# Designing a small binder for a MarR family regulator

Our target is a DNA-binding transcriptional regulator of the MarR family, from Actinomycetes.

Here is the target: MSTVGSVRNLMTELTSDEIRLWRAWTSASEVSRRRIADDVGAATGLSASDFGVLSRLVHLGEGTLRQNELAASMDWHRSRLSHQLSRMEQRGQVSRSSAGGGMVVTITDAGRAAIDAARPVHAEAVRKHLSGLVPEGQFDAFVDALERIAEGA

And here is our starting design, a 77-residue minibinder: MREFDIELKNDEGDPVWATLDYNGKEAVLDKDVDESIKDEQKRLFKEKFGDIEFTFDGDKVVFASEEQLEKLLALVQ

Modelled complex:
Amino acid sequence: MSTVGSVRNLMTELTSDEIRLWRAWTSASEVSRRRIADDVGAATGLSASDFGVLSRLVHLGEGTLRQNELAASMDWHRSRLSHQLSRMEQRGQVSRSSAGGGMVVTITDAGRAAIDAARPVHAEAVRKHLSGLVPEGQFDAFVDALERIAEGA
Amino acid sequence: MREFDIELKNDEGDPVWATLDYNGKEAVLDKDVDESIKDEQKRLFKEKFGDIEFTFDGDKVVFASEEQLEKLLALVQ
């Protein structure tokens, strides 16, 4: 291929292999998350957002996190998390209080019971819809590629 | 049960979030929120999805047809 006087370099468009990767990535990530959320929701009544909040409170916060820290960990806008927490508070899964000029989110006994019950269901769903579908011998390479994408390096 | 977080915008352009819960049969808007904010959320929801034919029966979203339900679900994904 010549850089002058021949077929123009397709730098402005995706190649067919790049299109295949982009579509596979978009579909796989979207579908696996949805199927995992559906399995967890059907078995436990927790949404993906409920699970995400409760698991972070337990694992990052030892039961308590500042609301801003929780929003940052989820990569959510403050107002979206506030809405989610209001819903969960209404269901008795978390409570909020003021401390040091900001809001603090604390998991309740009911919230802890819910996430504890959901954890094995979530693990099984992840195996069924994600990790168990990665071909044997390709697992480490797949994880390495995903981590590089997430880091930008 | 599927949960859809929907970003609505008030007249000032600030985000107002609503959640649509769908169980495979019925769609319900914001059943787990304070009653005091539900009227604004319903108004903004209707504004955003004004091309879709539905009404509210309490928190339930009652669609004119299954086609209208499917159209909304496609938009909120």
């Amino acid at each position: 291929m010549s850089t002058v006087g021949s077929v123009r370099n397709l730098m402005t468009e995706l190649t067919s292999d790049e299109i295949r990767l982009w579509r596979a990535w978009t579909s796989a990530s979207e579908v696996s998350r949805r199927r995992i959320a559906d399995d967890v929701g059907a078995a436990t009544g927790l949404s993906a957002s409920d699970f995400g909040v409760l698991s972070r409170l337990v694992h990052l916060g030892e039961g308590t996190l500042r609301q801003n820290e929780l929003a940052a960990s989820m990569d959510w806008h403050r107002s979206r998390l506030s809405h989610q927490l209001s819903r969960m508070e209404q269901r008795g899964q978390v409570s909020r209080s003021s401390a040091g000029g900001g809001m603090v989110v604390t998991i309740t006994d009911a919230g802890r019971a819910a996430i504890d019950a959901a954890r094995p269901v979530h693990a099984e769903a992840v195996r069924k819809h994600l990790s168990g579908l990665v071909p044997e011998g390709q697992f480490d390479a797949f994880v390495d590629a995903l981590e590089r994408i997430a880091e930008g390096a | 049960m599927r949960e859809f977080d929907i970003e609505l915008k008030n007249d000032e352009g600030d985000p107002v979030w609503a959640t649509l819960d769908y169980n495979g049969k019925e769609a319900v808007l914001d059943k787990d929120v304070d009653e005091s904010i539900k009227d604004e959320q319903k108004r903004l929801f209707k504004e955003k999805f004004g091309d879709i034919e539905f009404t509210f029966d309490g928190d339930k979203v009652v669609f004119a047809s299954e086609e209208q339900l499917e159209k909304l679900l496609a938009l909120v994904q």

The site on the target is mostly helical and rich in arginine. At its center are Ser79, Arg80, His83, Gln84 and Arg87, with Ser47, Ser49, Asp50 and His77 among their neighbors.

The binder meets it mainly with β-strands. Its Trp17 lies against the target's Ser79, Arg80 and His83, and its Thr19 hydrogen-bonds to His83. The binder's Glu3, Asp21 and Asp32 form salt bridges with target Arg87, and its Asp5 does so with target Arg80.

Nothing here is measured: the structures are computed, and each effect on binding is a judgment drawn from how a model rates the interface. In every round, we change the best design so far and compare the result with it.

## Round 1: Ala18→Tyr

We begin on the binder's second strand, where Ala18 just grazes target His83. The tyrosine variant is predicted to bind worse, and the model cannot place it reliably. Perhaps there is too little room for a ring. We keep alanine.

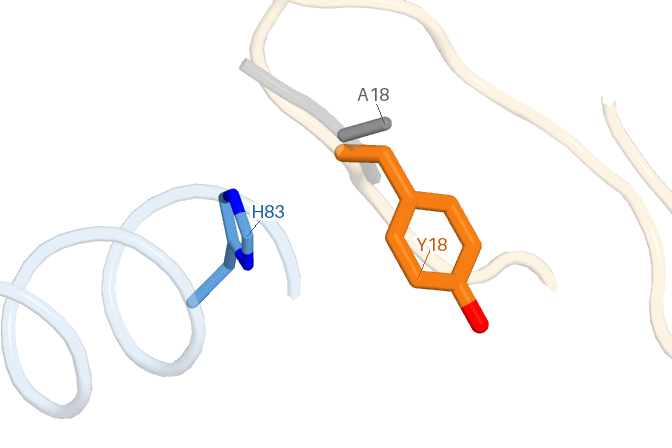
Ala18→Tyr beside target His83, with the old side chain gray, the new one orange and target residues blue. These views use one predicted model apiece and draw its polar contacts as dashes; the discussion ignores those that don't recur across predictions.

## Round 2: Lys31→Phe, Asp32→Ser, Ile37→Lys

Asp32, in a binder loop, forms salt bridges with target Arg87 and Arg91. Lys31 on the third strand and Ile37 in the first helix make no lasting target contact.

Predicted binding is improved, and we carry all three changes forward. Ser32 rests against target His83 and hydrogen-bonds to it, Phe31 brushes it, and Lys37 stays clear. The binder's Thr19 gains a backbone hydrogen bond to His83, while its Asp30 pairs with Arg87 and its Val33 leaves that arginine. A closer fit around the histidine may be the benefit, though no single change can take the credit.

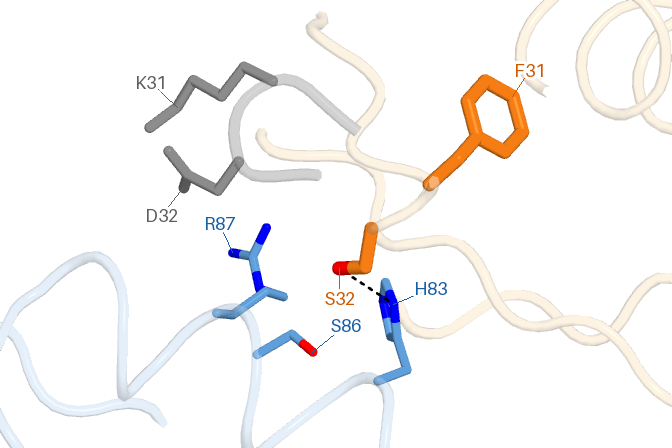
Asp32→Ser and Lys31→Phe near target His83, Ser86 and Arg87, with the old binder laid onto the new pose.

## Round 3: Arg2→Leu, Pro15→Asn, Thr19→Trp

The binder's Arg2 skims target Arg34 and Asp38, and its Pro15 skims Ser79. Thr19 hydrogen-bonds to target His83 and leans on Arg87.

This variant is predicted to bind far worse, with no dependable placement. Tryptophan could crowd a spot that suits a small polar residue, although the other changes may contribute.

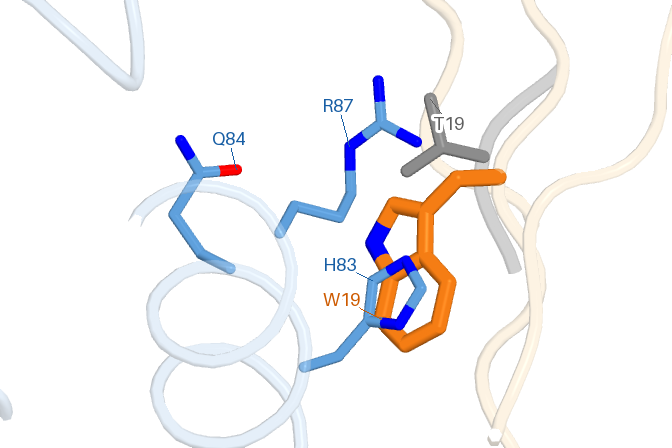
Thr19→Trp near target His83, Gln84 and Arg87, with the variant laid onto the earlier pose.

## Round 4: Asp30→His, Ser32→Phe

Now take the binder's Asp30, paired with target Arg87, and its Ser32, hydrogen-bonded to His83. Predicted binding is greatly reduced, and the docking becomes uncertain. We have traded a negative charge and a small hydroxyl-bearing side chain for rings, and either trade could be costly.

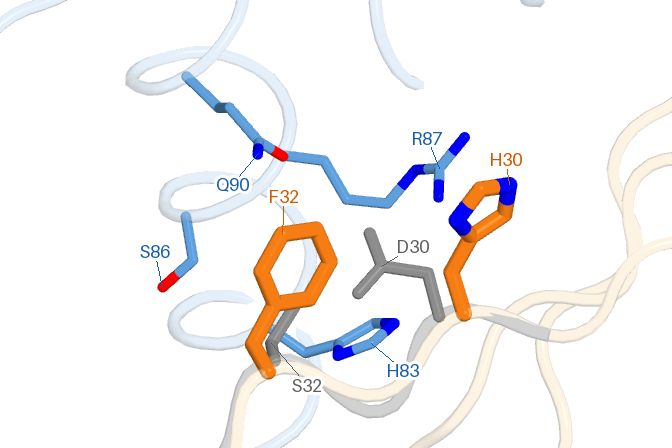
Ser32→Phe and Asp30→His near target His83, Ser86, Arg87 and Gln90.

## Round 5: Asp5→Gly, Ala18→Leu, Ser32→Asn

Asp5, on the binder's first strand, forms a salt bridge with target Arg80. Ala18 grazes target His83, and Ser32 bonds to it.

Together, the changes are predicted to weaken binding. Gly5 loses touch with the target, Leu18 still only grazes His83, and Asn32 keeps the hydrogen bond while adding one to target Ser86. Glycine may loosen the strand, or leucine may fit poorly; we cannot separate them.

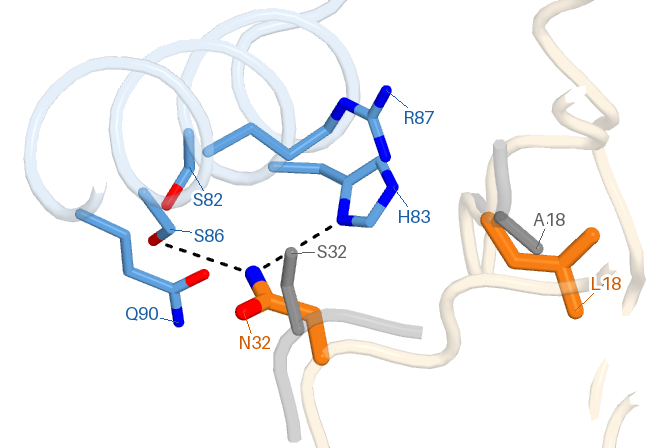
Ser32→Asn and Ala18→Leu near target Ser82, His83, Ser86, Arg87 and Gln90.

## Round 6: Asp5→Thr, Thr19→Ser

Here we replace the binder's Asp5, the partner of target Arg80, and its Thr19, which touches His83 and Arg87. The pair is predicted to bind worse.

Thr5 lies against Arg80 without a salt bridge. Ser19 keeps threonine's contacts and adds a hydrogen bond to Arg87. Notice that an extra hydrogen bond does not guarantee a better prediction.

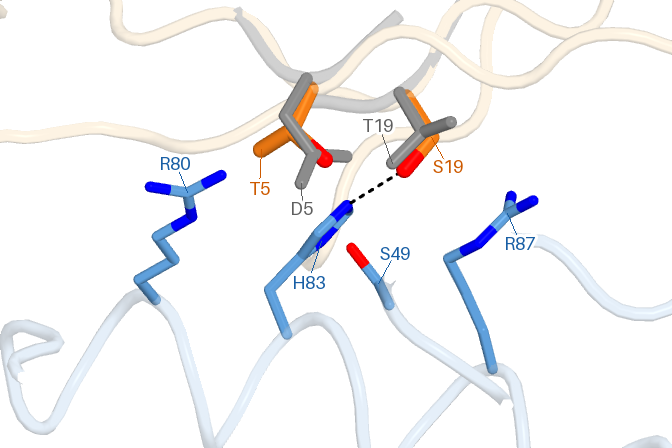
Thr19→Ser and Asp5→Thr near target Ser49, Arg80, His83 and Arg87.

## Round 7: Ala18→Val

We return to the binder's Ala18, at the edge of target His83. With valine, predicted binding is reduced. The contact stays marginal, and the binder's Glu3 gains a salt bridge with target Arg91. Those contacts do not explain the loss, but with the tyrosine result, it suggests that this position prefers to stay small.

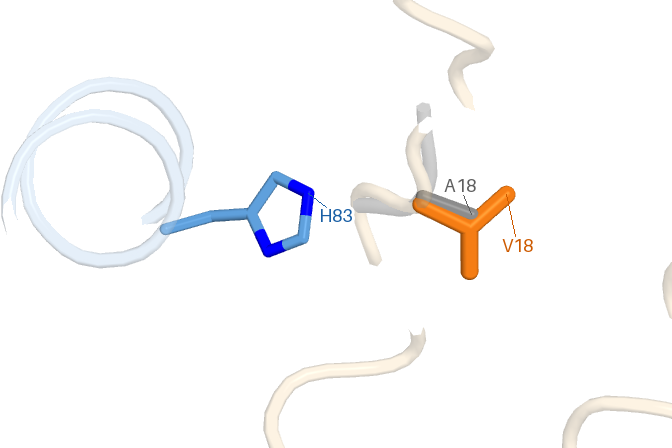
Ala18→Val beside target His83.

## Round 8: Asn10→Asp

Asn10, on the binder's first strand, has no persistent target contact. Predicted binding is essentially unchanged. The aspartate finds no partner either, so its charge is probably too remote to matter. Asparagine stays.

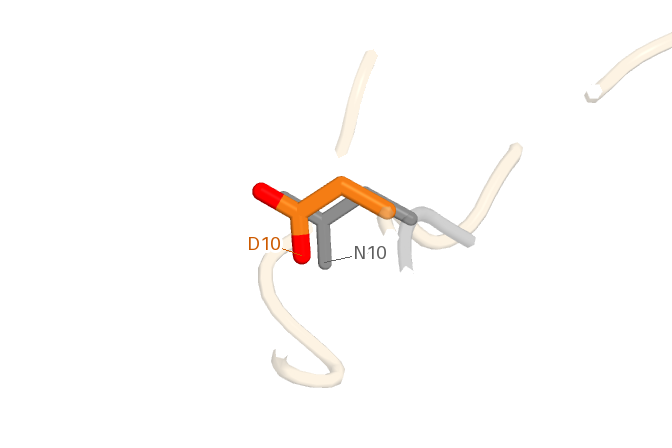
Asn10→Asp, with no target residue close enough to be drawn.

## Round 9: Glu3→Asp

The binder's Glu3 hydrogen-bonds to target Ser47 and pairs with Arg87, while sitting near the like-charged Asp50. The shorter acid is predicted to bind worse.

Asp3 keeps all those interactions, but the binder's Ser32 loses its hydrogen bond to target His83. One reading is that the shorter reach makes the binder shift to keep its partners.

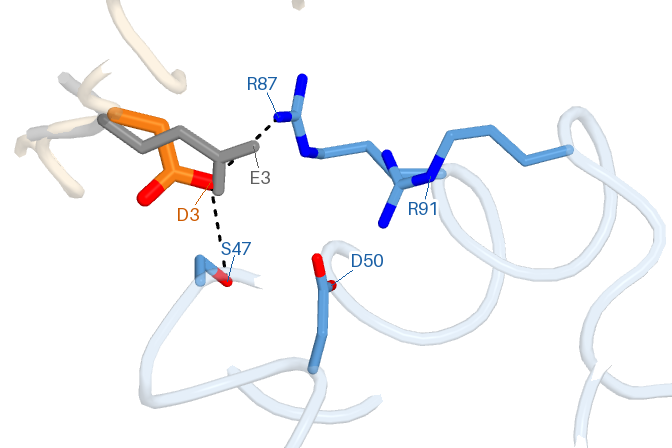
Glu3→Asp among target Ser47, Asp50, Arg87 and Arg91.

## Round 10: Trp17→Tyr

Trp17, on the binder's second strand, covers target Ser79, Arg80 and His83, with a hydrogen bond to Ser79 and a backbone one to His83. Tyrosine leaves predicted binding about the same.

It gives up those bonds but covers the same residues and reaches target His77, while the binder's Asp30 packs less against Arg87. A broad aromatic face may be what counts here. We stay with tryptophan.

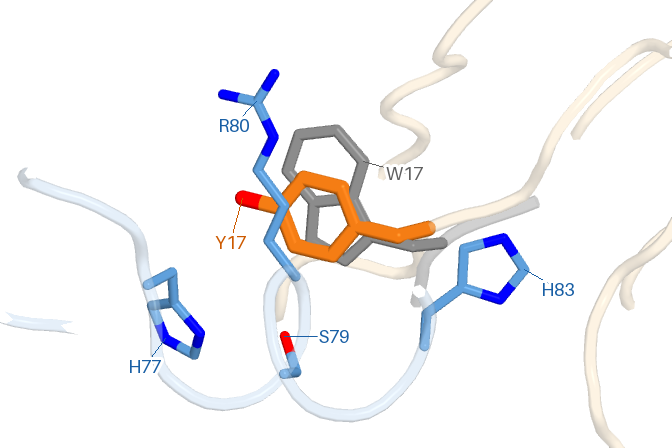
Trp17→Tyr against target His77, Ser79, Arg80 and His83.

## Round 11: Ser32→Pro

The binder's Ser32 sits against target His83, hydrogen-bonded to it. With proline, the design is predicted to bind worse. Pro32 hardly reaches the histidine, possibly because its rigid ring keeps the loop from settling there.

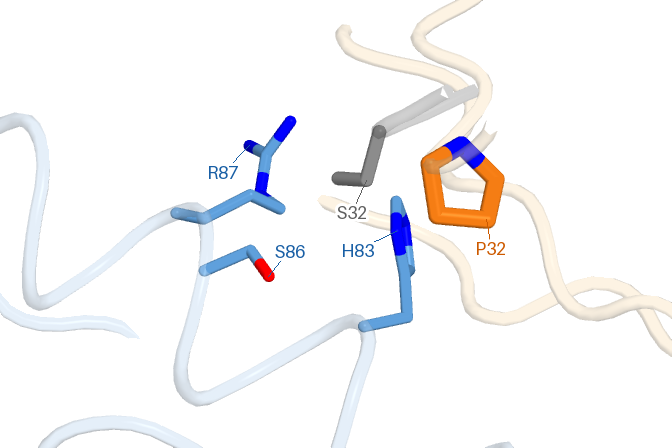
Ser32→Pro near target His83, Ser86 and Arg87.

## Round 12: Asp5→Asn

Next we swap the binder's Asp5, salt-bridged to target Arg80, for its neutral amide. Predicted binding falls steeply.

Asn5 hydrogen-bonds to target Ser49 instead. Target His83 loses its hydrogen bond with the binder's Ser32 and gains a backbone one with Asp30. The interface appears to rearrange, though these contacts alone do not explain so large a drop.

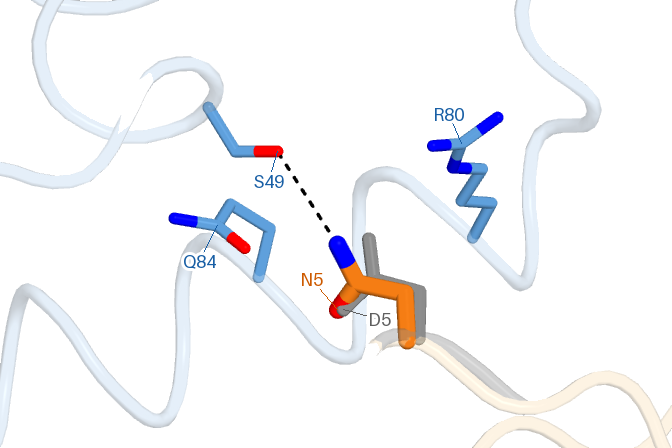
Asp5→Asn near target Ser49, Arg80 and Gln84.

## Round 13: Asp5→Gln, Trp17→Gln

Both binder residues touch target Arg80, and Trp17 also covers Ser79 and His83. The double glutamine variant is predicted to bind much worse, and no convincing arrangement emerges. Losing the aromatic face is a plausible cause, but so is the amide at position 5.

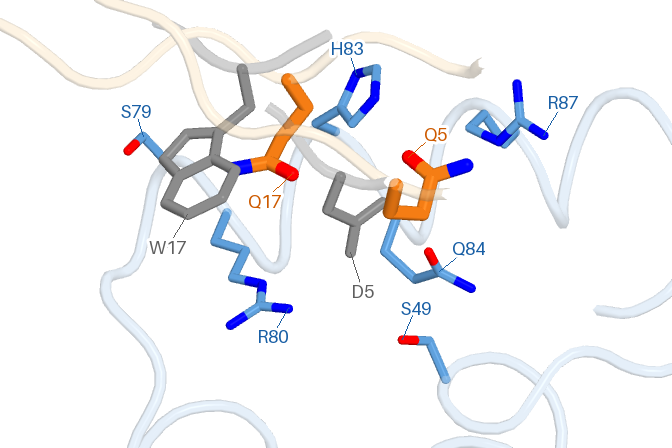
Trp17→Gln and Asp5→Gln near target Ser49, Ser79, Arg80, His83, Gln84 and Arg87, with the variant laid onto the earlier pose.

## Round 14: Trp17→Asn, Asp30→Trp

The binder's Trp17 spans target Ser79, Arg80 and His83, while its Asp30 pairs with Arg87. Predicted binding is sharply reduced, and the model settles on no trustworthy complex. Asparagine probably covers too little surface, and tryptophan cannot form a salt bridge, but their effects are entangled.

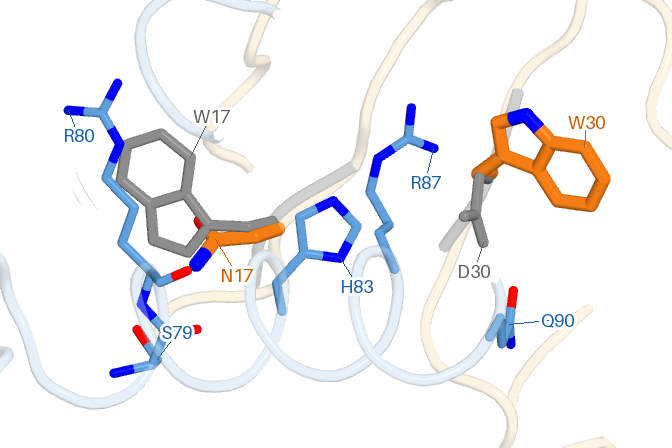
Asp30→Trp and Trp17→Asn near target Ser79, Arg80, His83, Arg87 and Gln90, with the variant laid onto the earlier pose.

## Round 15: Asp11→Glu, Leu44→Lys

Neither Asp11, in a binder loop, nor Leu44, in its first helix, holds a contact with the target. This design is predicted to bind better, and we keep both changes.

The new residues also stay off the target. Target His83 gains a backbone hydrogen bond with the binder's Asp30 and loses the bond with Ser32. That same exchange accompanied a predicted loss in round 12, so the contacts leave this gain unexplained.

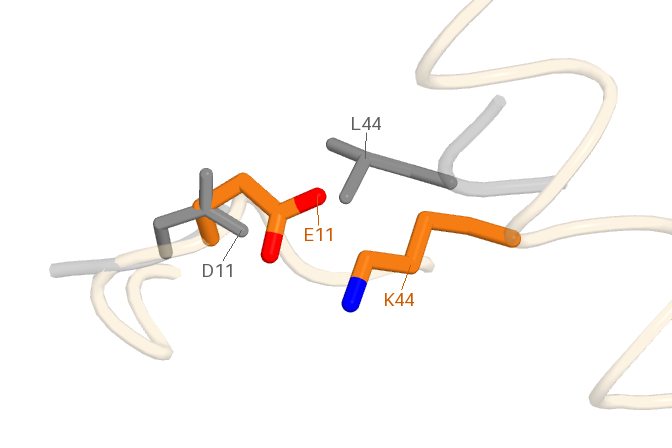
Asp11→Glu and Leu44→Lys, with no target residue close enough to be drawn.

## Round 16: Asp5→Thr

In this updated design, the binder's Asp5 lies against target Arg80 and forms a salt bridge with it. With threonine, predicted binding is improved, and we keep the change.

Thr5 only brushes Arg80. The binder's Glu3 gains a hydrogen bond to target Gln84, while its Asp30 loses the backbone bond to His83. Threonine favors β-strands and may help position Glu3. So this salt bridge appears dispensable here. Round 6 included the same change, but with Thr19→Ser and before Asp11→Glu and Leu44→Lys, so either difference could explain the contrast.

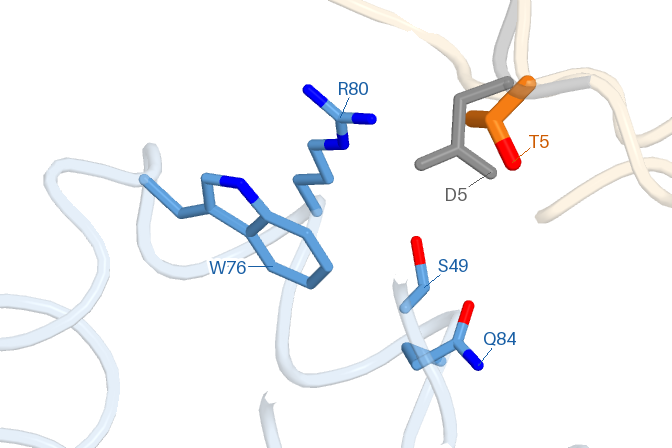
Asp5→Thr near target Ser49, Trp76, Arg80 and Gln84.

## The final design

Our best design overall is this: MREFTIELKNEEGDPVWATLDYNGKEAVLDFSVDESKKDEQKRKFKEKFGDIEFTFDGDKVVFASEEQLEKLLALVQ

It carries Asp5→Thr, Asp11→Glu, Lys31→Phe, Asp32→Ser, Ile37→Lys and Leu44→Lys. It is predicted to bind far better than the start, with a confidently modelled interface. At the edges, the binder's Pro15 rests on target His77, and its Gln77 on target Arg34.

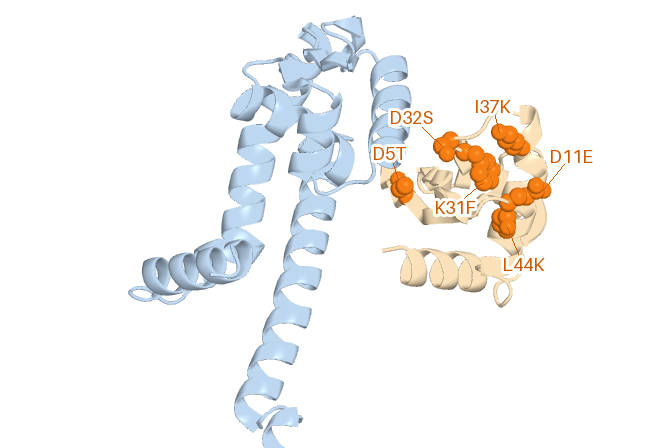
The final complex, with the target pale blue, the binder pale orange and side chains that differ from the start as orange spheres.

## What this target wants from a binder

The predictions favor an aromatic residue at binder position 17, tryptophan or tyrosine, across target Ser79, Arg80 and His83. Around His83, they favor small side chains, with alanine at binder position 18, threonine at 19 and serine at 32. Target Arg87 is met by the binder's acidic Glu3, Asp21 and Asp30, with glutamate preferred to aspartate at position 3, though Asp21 is never varied. At binder position 5, threonine comes out ahead of aspartate in the final setting.

They argue against extra bulk at binder position 18, proline at 32 and asparagine at 5. Less certainly, since these changes come only in combinations, they also disfavor rings at 19, 30 or 32, and an amide in place of the aromatic face at 17.